Biochemist: The target is a TIGR00725 family protein, and the site poses a chemical problem: exposed carboxylates and arginines are mixed with aromatic rings and glycine-rich loops. How does an antibody Fv satisfy them all?

The target sequence: MQVGVIGSGSCYDDVCEFAFRLGQLLAERGCVVINGGLGGVMEAVSRGVSSRGGVAIGIVPGKDRRDANPYCKYVIATNMGHARNMIIVHSSDVLVAVGGGYGTVSEMAIALKEGKRVVAYKPAVKLEGLIVVKTPEEAVSKALEGLE

The starting Fv: VH: QVQLQESGPGLVKPSETLSLTCTVSGGFNPDFPYGWGWIRQPPGKGLEWIGSIESTGETLYNPSLKSRVTISVDTSKNQFSLKMNSMTAADTAVYYCARESRFRYYGGEGYINTLVRYWGQGTLVTVSS VL: QSALTQPPSVSGAPGQRVAISCTGSSANIGAGADVHWYQQLPRTAPKLLIYGNNERPSGVPDRFSGSQSGTSASLVITGLQPEDEADYFCQSWDNSLKMAVFGTGTKVTVL

Here is the predicted structure of the unmutated complex.
Amino acid sequence: MQVGVIGSGSCYDDVCEFAFRLGQLLAERGCVVINGGLGGVMEAVSRGVSSRGGVAIGIVPGKDRRDANPYCKYVIATNMGHARNMIIVHSSDVLVAVGGGYGTVSEMAIALKEGKRVVAYKPAVKLEGLIVVKTPEEAVSKALEGLE
Amino acid sequence: QVQLQESGPGLVKPSETLSLTCTVSGGFNPDFPYGWGWIRQPPGKGLEWIGSIESTGETLYNPSLKSRVTISVDTSKNQFSLKMNSMTAADTAVYYCARESRFRYYGGEGYINTLVRYWGQGTLVTVSS
Amino acid sequence: QSALTQPPSVSGAPGQRVAISCTGSSANIGAGADVHWYQQLPRTAPKLLIYGNNERPSGVPDRFSGSQSGTSASLVITGLQPEDEADYFCQSWDNSLKMAVFGTGTKVTVL
């Protein structure tokens, strides 16, 4: 099970803590976490995955794998800038969006258009088809429902 | 709700050591790497960051204060502390404890980006004989 | 050096727009470090007002906005209210000093 986690390159407090705990829970369920490999939500979820011995894969927008946060177990350098977001969506069986702004809304919309399940915590915009949740435990339950 | 409360003496003699404790309530995942910091404000003046510690023990200090400051954390008590040696009249200030959110820029830019999210109520420490 | 520069005071009548500048250097704001803003009401602790240059935490009115460009940042208050009378501090991270740095502070007076 490959779970995409999307969110802003910076995060604060409850959004960061949500992402960190989400990563722990996904790792405990044996999921591989796909993310953008940088900071904020991406770093928080990767650190949560790493803290439970799981696998986080960072898909970074630049040329250099060393751009990734230190908690990604594997890193793919793309040199694709924003276009790398499509790799995250296509590589994921399901996505979890954690907060975020326009970039995260764009990724949610693409994922929904592709017919993928999207679970969201504190989405900036409520799109039809999102499964909105309030806790990381709920996020994992909804993300994996019927898939495991 | 995260709440922080400073405790310790309001009066310290010159050359002595200040010891303050901050008690944190409104628990969070203890594995998450928040920074636990101290900031001070001399009466009628601006804010000066003293330093902070992660629950893992990793510390960052204001270079101008580093030689006389120790910050420690006791996760079993939900407390962190400040010790500042060799106090002088210039150290008279309101001392705030704080919880910091930290995140890093990656790609060779910047090391840490620290946000002071929650502040204690502050405690006045006067250095006088 | 160890402080970001702000004007000492600004004032406006209720309903007016005021702006507070925050000037840093290539070692902090100019290096790409985010700028945060804190409001300090009289005899109280500072409170987070704006983070990440332009983000508002829950409960902060949308009349408060932030921006960043080059080595500087700005806090704008539109529709100024009497309760906005306070001291305002910007804050960033200095990569050279490896520390958080605060602005010199601005007193906002509501006329």
């Amino acid at each position: 099970m490959q779970v995409g986690v999307i969110g802003s390159g910076s995060c604060y407090d409850d959004v960061c803590e949500f992402a960190f705990r989400l990563g722990q829970l996904l790792a405990e369920r044996g999921c591989v976490v796909i993310n953008g490999g940088l900071g904020g939500v991406m770093e928080a979820v990767s650190r949560g995955v790493s803290s439970r011995g799981g696998v986080a894969i960072g898909i970074v927008p630049g040329k250099d794998r060393r751009d990734a946060n230190p908690y990604c177990k594997y890193v793919i350098a793309t040199n694709m800038g924003h276009a790398r977001n499509m790799i995250i969506v296509h590589s994921s069986d399901v996505l979890v969006a954690v907060g975020g702004g326009y970039g995260t809304v764009s990724e949610m919309a693409i994922a929904l258009k592709e017919g993928k399940r999207v679970v969201a915590y504190k989405p900036a915009v409520k799109l039809e088809g999102l499964i909105v949740v309030k806790t990381p435990e709920e996020a994992v339950s909804k993300a994996l429902e019927g898939l495991e | 709700q995260v709440q922080l409360q400073e405790s310790g003496p309001g009066l310290v003699k010159p050359s002595e050591t200040l010891s303050l404790t901050c008690t944190v309530s409104g628990g969070f995942n203890p594995d998450f790497p928040y920074g636990w910091g101290w900031i001070r404000q001399p009466p009628g003046k601006g804010l000066e960051w003293i330093g902070s510690i992660e629950s893992t023990g990793e510390t960052l200090y204001n270079p101008s204060l580093k030689s006389r400051v120790t910050i420690s954390v006791d996760t079993s008590k939900n407390q962190f502390s400040l010790k500042m040696n060799s106090m002088t009249a210039a150290d008279t200030a309101v001392y705030y404890c704080a919880r910091e959110s930290r995140f890093r820029y990656y790609g060779g830019e910047g090391y840490i980006n620290t946000l002071v999210r929650y502040w204690g109520q502050g405690t006045l420490v006067t250095v006088s004989s | 050096q160890s402080a970001l520069t702000q004007p000492p005071s600004v004032s406006g009548a209720p309903g007016q727009r005021v702006a507070i500048s925050c000037t840093g250097s290539s070692a902090n704001i100019g290096a790409g470090a985010d700028v945060h803003w804190y409001q300090q009401l009289p005899r109280t602790a500072p409170k987070l007002l704006i983070y990440g240059n332009n983000e508002r935490p829950s409960g902060v009115p949308d009349r408060f906005s932030g921006s960043q460009s080059g080595t500087s940042a700005s806090l704008v208050i539109t529709g100024l209210q009497p309760e906005d009378e306070a001291d305002y501090f910007c804050q960033s991270w200095d990569n050279s000093l490896k520390m958080a740095v605060f602005g010199t502070g601005t007193k906002v007076t509501v006329l």

Structural biologist: Every structure and binding verdict here comes from computation, not experiment. Numbering runs sequentially along each chain; H: and L: mark the heavy and light chains, and unprefixed residues belong to the target. Each mutant is compared with the baseline, the best design so far.

Biochemist: What about H:Y34F + H:Y106F? In CDR-H1, H:Tyr34 hydrogen-bonds to Glu17. In CDR-H3, H:Tyr106 hydrogen-bonds to Glu43 and rests against Leu38, Gly39 and Ala68 through Pro70.

Structural biologist: The pair is predicted to diminish binding. Both hydrogen bonds vanish; H:Phe34 still touches Glu17, but H:Phe106 keeps only Leu38. The hydroxyls probably anchor the rings, though their contributions cannot be separated here.

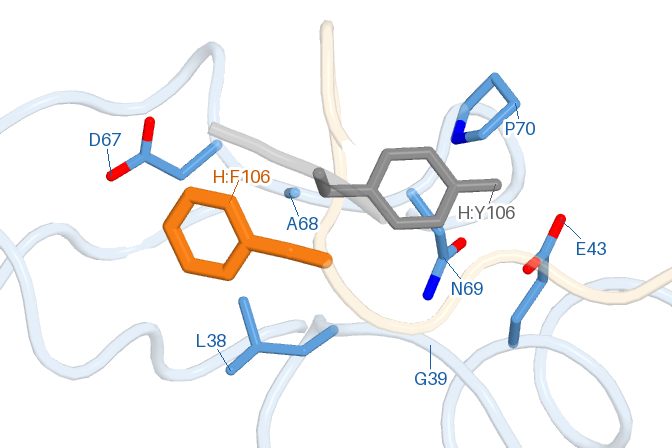
H:Y106F near Leu38, Glu43 and Pro70, with the old side chain gray, the new one orange and target residues blue. Each close-up shows one of several predicted models, with close polar atoms joined by dashes; a bond that most other predictions lack is treated as absent in the text.

Biochemist: And H:Y34N, offering Glu17 an amide instead of the phenol?

Structural biologist: That is computed to be strongly unfavorable, and no reliable binding pose emerges. Asparagine can donate hydrogen bonds, but presumably lacks the reach and the ring.

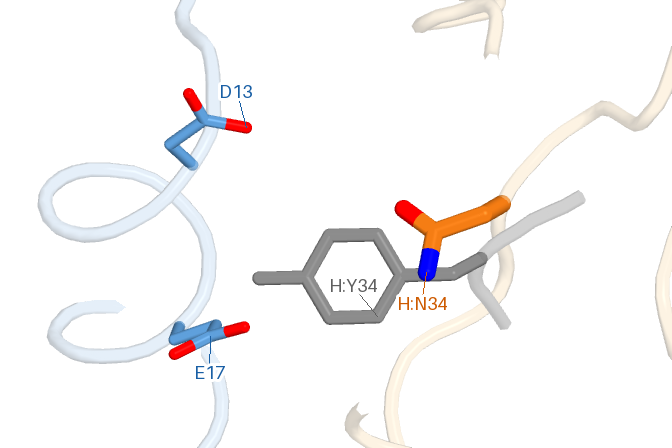
H:Y34N beside Asp13 and Glu17.

Biochemist: Take H:N29D + H:F103N. H:Asn29 has no persistent target contact, while H:Phe103 in CDR-H3 grazes Cys11 and Glu43.

Structural biologist: This mutant is predicted to bind more tightly and becomes the baseline. H:Asn103 hydrogen-bonds to the Cys11 backbone and sits against Gly40; H:Asp29 makes no lasting contact. A small amide plausibly suits exposed backbone, though either mutation could contribute.

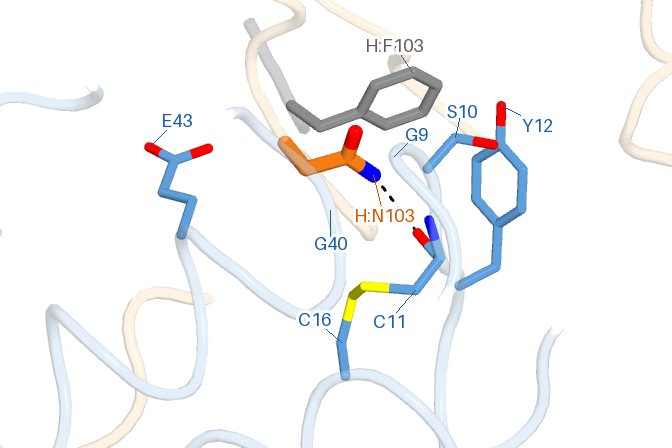
H:F103N near Cys11, Gly40 and Glu43.

Biochemist: How about H:S101E + H:N103Q + H:R117F + L:G52W? H:Ser101 hydrogen-bonds to Asp13, H:Asn103 holds the Cys11 backbone, H:Arg117 salt-bridges Asp13, and L:Gly52 in CDR-L2 brushes Tyr12.

Structural biologist: Together they are predicted to destabilize the complex severely, leaving no dependable pose. Removing a positive charge and adding a negative one beside Asp13 may be responsible, as may the added bulk.

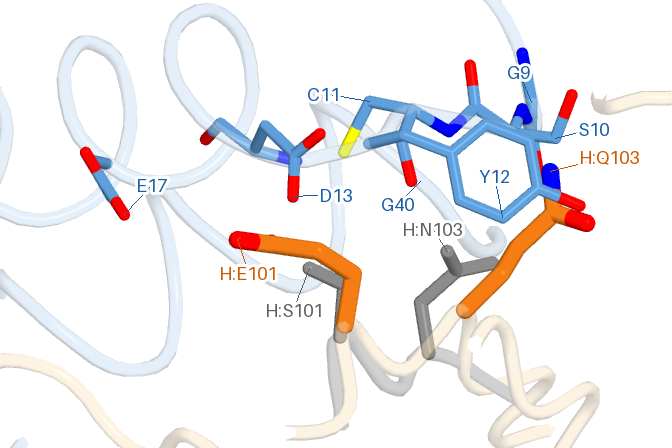
H:N103Q and H:S101E overlaid on the earlier pose, near Cys11, Asp13 and Glu17.

Biochemist: Consider H:E54Y + H:R104L. H:Glu54 in CDR-H2 pairs with Arg47, and the H:Arg104 backbone hydrogen-bonds to Glu43.

Structural biologist: These are predicted to diminish binding sharply, and the pose becomes uncertain. Leucine could keep a backbone bond, so I suspect the lost charges, each complementary to its target neighbor.

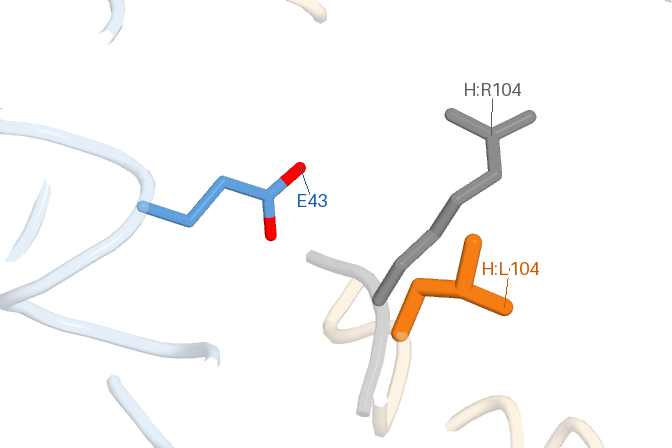
H:R104L beside Glu43.

Biochemist: What happens with H:S101L + H:N113L? The serine bonds to Asp13, and H:Asn113 in CDR-H3 leans on Tyr12.

Structural biologist: The mutant is predicted to bind more weakly. H:Leu101 meets Tyr12 and Cys16, H:Leu113 loses contact, and H:Arg104 gains a salt bridge to Glu43. Apparently these gains do not repay the losses.

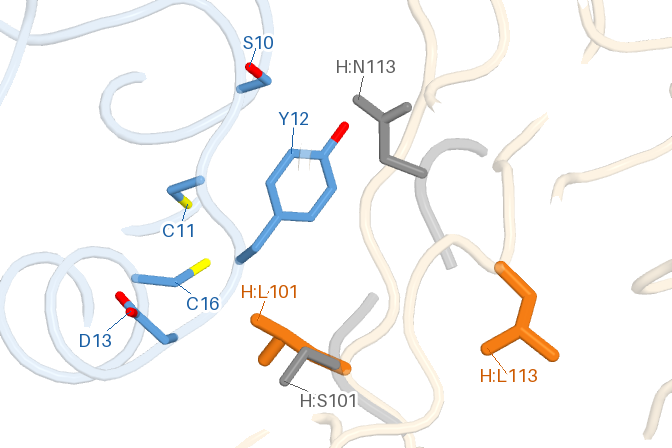
H:S101L and H:N113L near Tyr12, Asp13 and Cys16.

Biochemist: And H:N103D, changing the amide that touches Cys11 and Gly40?

Structural biologist: It is computed to be highly unfavorable. H:Asp103 touches Ser10 and Tyr12 and bonds to the Gly40 backbone, but lies close to Glu43, and H:Arg104 loses its bond to that glutamate. Since the shape hardly changes, charge repulsion is the likely cause.

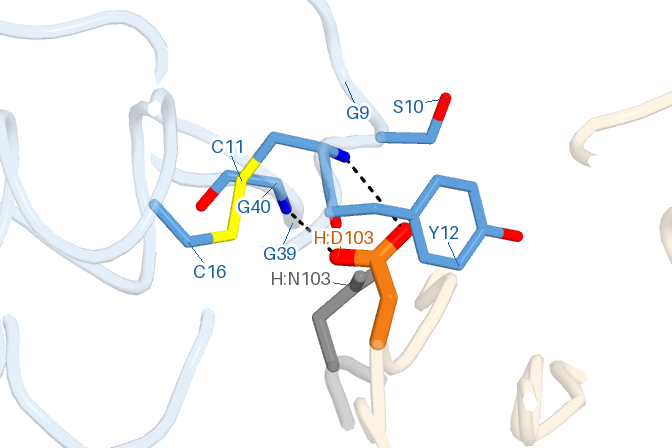
H:N103D among Ser10, Cys11, Tyr12 and Gly40.

Biochemist: What of H:P33E + L:G52I? H:Pro33 in CDR-H1 nestles against Phe20 and Arg47, while L:Gly52 skims Tyr12.

Structural biologist: They are predicted to destabilize the complex greatly. L:Ile52 packs against Tyr12 and new hydrogen bonds form to Gly9, Ser10 and Gly40, but H:Glu33 scarcely reaches Arg47. The salt bridges from H:Glu54 to Arg47 and H:Arg99 to Glu17 disappear, suggesting that the Fv shifts on the helices.

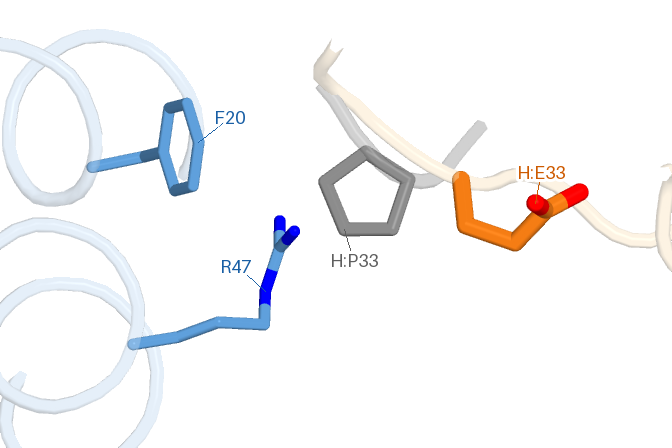
H:P33E beside Phe20 and Arg47.

Biochemist: Take H:P33I + H:R99N, replacing that same proline and the CDR-H3 arginine paired with Glu17.

Structural biologist: Much weaker binding is predicted, with no trustworthy pose. Isoleucine is hydrophobic but lacks proline's backbone constraint, and asparagine cannot form a salt bridge. Either loss could matter.

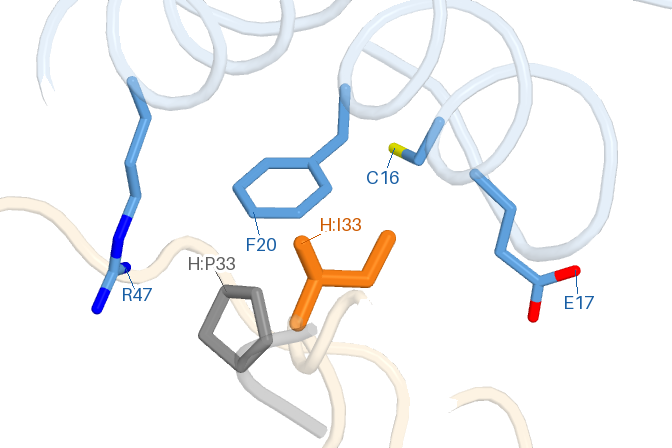
H:P33I overlaid on the earlier pose, near Glu17, Phe20 and Arg47.

Biochemist: How does H:G110P + H:T114L fare? Neither CDR-H3 residue holds a target contact.

Structural biologist: The pair is predicted to boost binding and is carried forward. Neither new residue engages the target, so contacts do not explain it. Proline might stiffen the long loop, or leucine improve its internal packing.

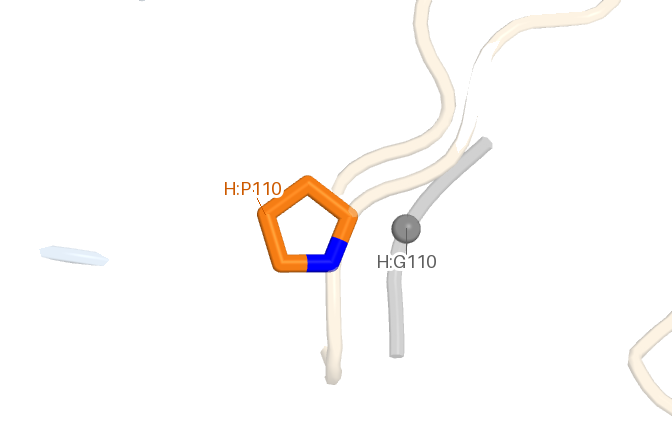
H:G110P, with no target residue close enough to draw.

Biochemist: And H:G35W, at a CDR-H1 position without steady target contact?

Structural biologist: That is predicted to stabilize the complex and joins the baseline. The tryptophan makes no lasting contact itself, yet H:Arg99 gains Asp13, H:Ser101 gains Tyr12 and H:Tyr106 gains Asp67. Meanwhile H:Asp31 loses Arg52 and L:His36 loses Tyr12. The ring may brace the neighboring loops.

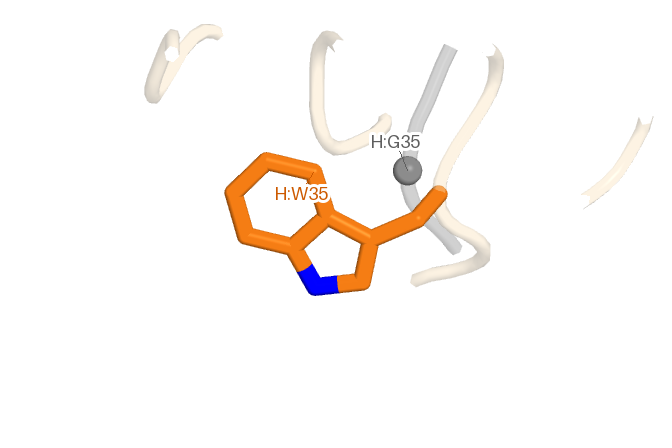
H:G35W, with no target residue within drawing range.

Biochemist: What about H:Y34L? The tyrosine both bonds to Glu17 and packs against it.

Structural biologist: It is computed to be unfavorable. Leucine loses touch with the target, and H:Arg99 releases Asp13, although L:His36 regains Tyr12. Together with the phenylalanine and asparagine mutants, this suggests that Glu17 favors a hydroxyl held out on a ring.

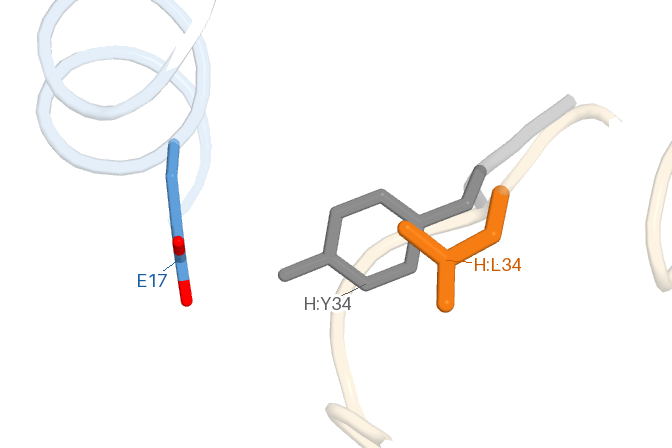
H:Y34L beside Glu17.

Biochemist: Consider H:S55T + H:G108P. H:Ser55 in CDR-H2 makes no regular contact, and H:Gly108 in CDR-H3 grazes Asp67.

Structural biologist: Predicted binding is essentially unchanged, so the baseline stays. Neither new residue holds the target. H:Asp31, H:Ser101 and L:His36 gain contacts while H:Tyr106 loses Asp67, changes that seem to balance.

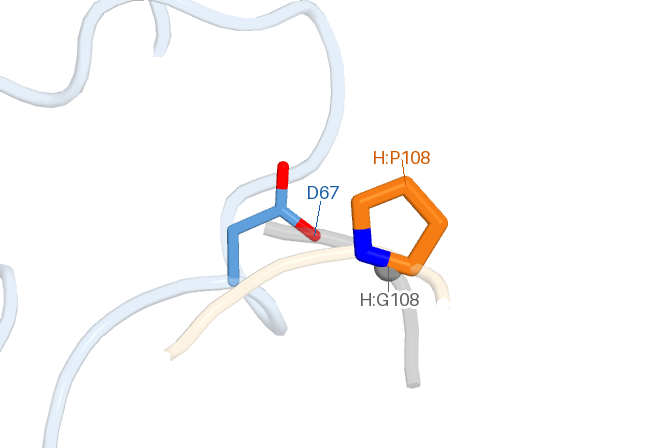
H:G108P near Asp67.

Biochemist: And H:F32L? That CDR-H1 ring lies across Cys16, Glu17 and Phe20.

Structural biologist: This mutant is predicted to bind far more weakly. Leucine retains only Phe20, and H:Arg99 loses Asp13; new contacts elsewhere with Tyr12 and Asp13 do not compensate. Covering this helix face probably takes a broad, flat side chain.

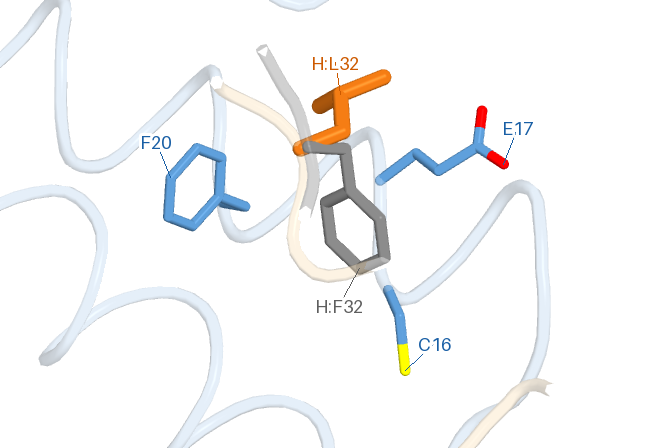
H:F32L against Cys16, Glu17 and Phe20.

Biochemist: What of H:F28K + H:S55T + H:G108P + L:A31G? Only H:Gly108 touches the target, lightly, at Asp67.

Structural biologist: The combination is computed to be favorable and becomes the baseline. H:Pro108 just brushes Asp67, the others make no steady contact, and L:Asp34 loses a hydrogen bond to Tyr12, so contacts offer no explanation. Since H:S55T + H:G108P alone is neutral, H:F28K or L:A31G probably contributes, perhaps in concert with that pair.

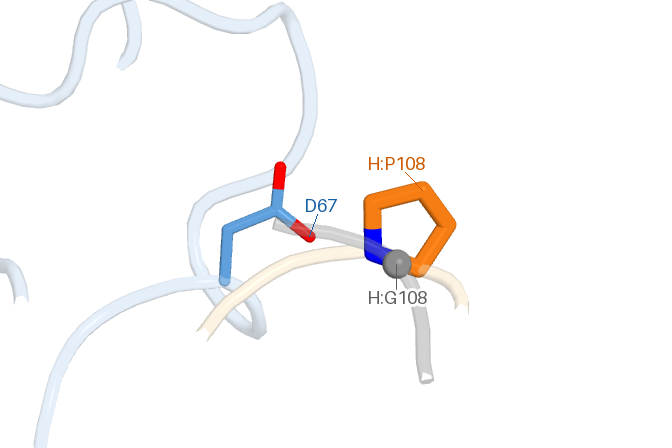
H:G108P beside Asp67.

Biochemist: Which design comes out best overall?

Structural biologist: That one, predicted to bind far more tightly than the start, with a confidently modelled interface. It carries H:F28K + H:N29D + H:G35W + H:S55T + H:F103N + H:G108P + H:G110P + H:T114L + L:A31G.

Its sequence: VH: QVQLQESGPGLVKPSETLSLTCTVSGGKDPDFPYWWGWIRQPPGKGLEWIGSIETTGETLYNPSLKSRVTISVDTSKNQFSLKMNSMTAADTAVYYCARESRNRYYGPEPYINLLVRYWGQGTLVTVSS VL: QSALTQPPSVSGAPGQRVAISCTGSSANIGGGADVHWYQQLPRTAPKLLIYGNNERPSGVPDRFSGSQSGTSASLVITGLQPEDEADYFCQSWDNSLKMAVFGTGTKVTVL

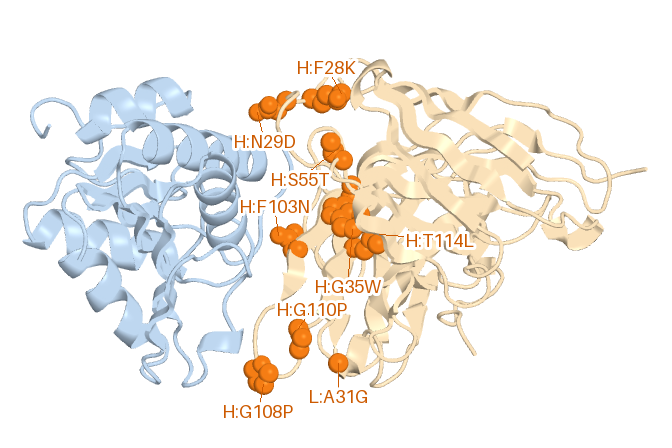
The final complex, with the target pale blue, the binder pale orange and side chains that differ from the start as orange spheres.

Biochemist: So what does this target want from a binder?

Structural biologist: On the helices, the predictions favor a broad aromatic ring at H:32, proline at H:33 and tyrosine at H:34 for Glu17. Along the glycine-rich loops, they favor a small neutral amide at H:103 for the Cys11 backbone and tyrosine at H:106 for Glu43.

Opposite charges pair up around these: H:Arg99 with Glu17, H:Arg117 with Asp13, H:Glu54 with Arg47 and H:Asp31 with Arg52. H:Ser101, H:Leu115 and L:Tyr51 surround Tyr12. Support for several of these positions rests only on contacts or combined mutations.

The predictions argue against shrinking the CDR-H1 aromatics at H:32 and H:34, removing salt bridges, or placing a carboxylate near Glu43. They favor keeping those anchors and varying positions with little target contact, where mutations such as tryptophan at H:35 may support the binding loops.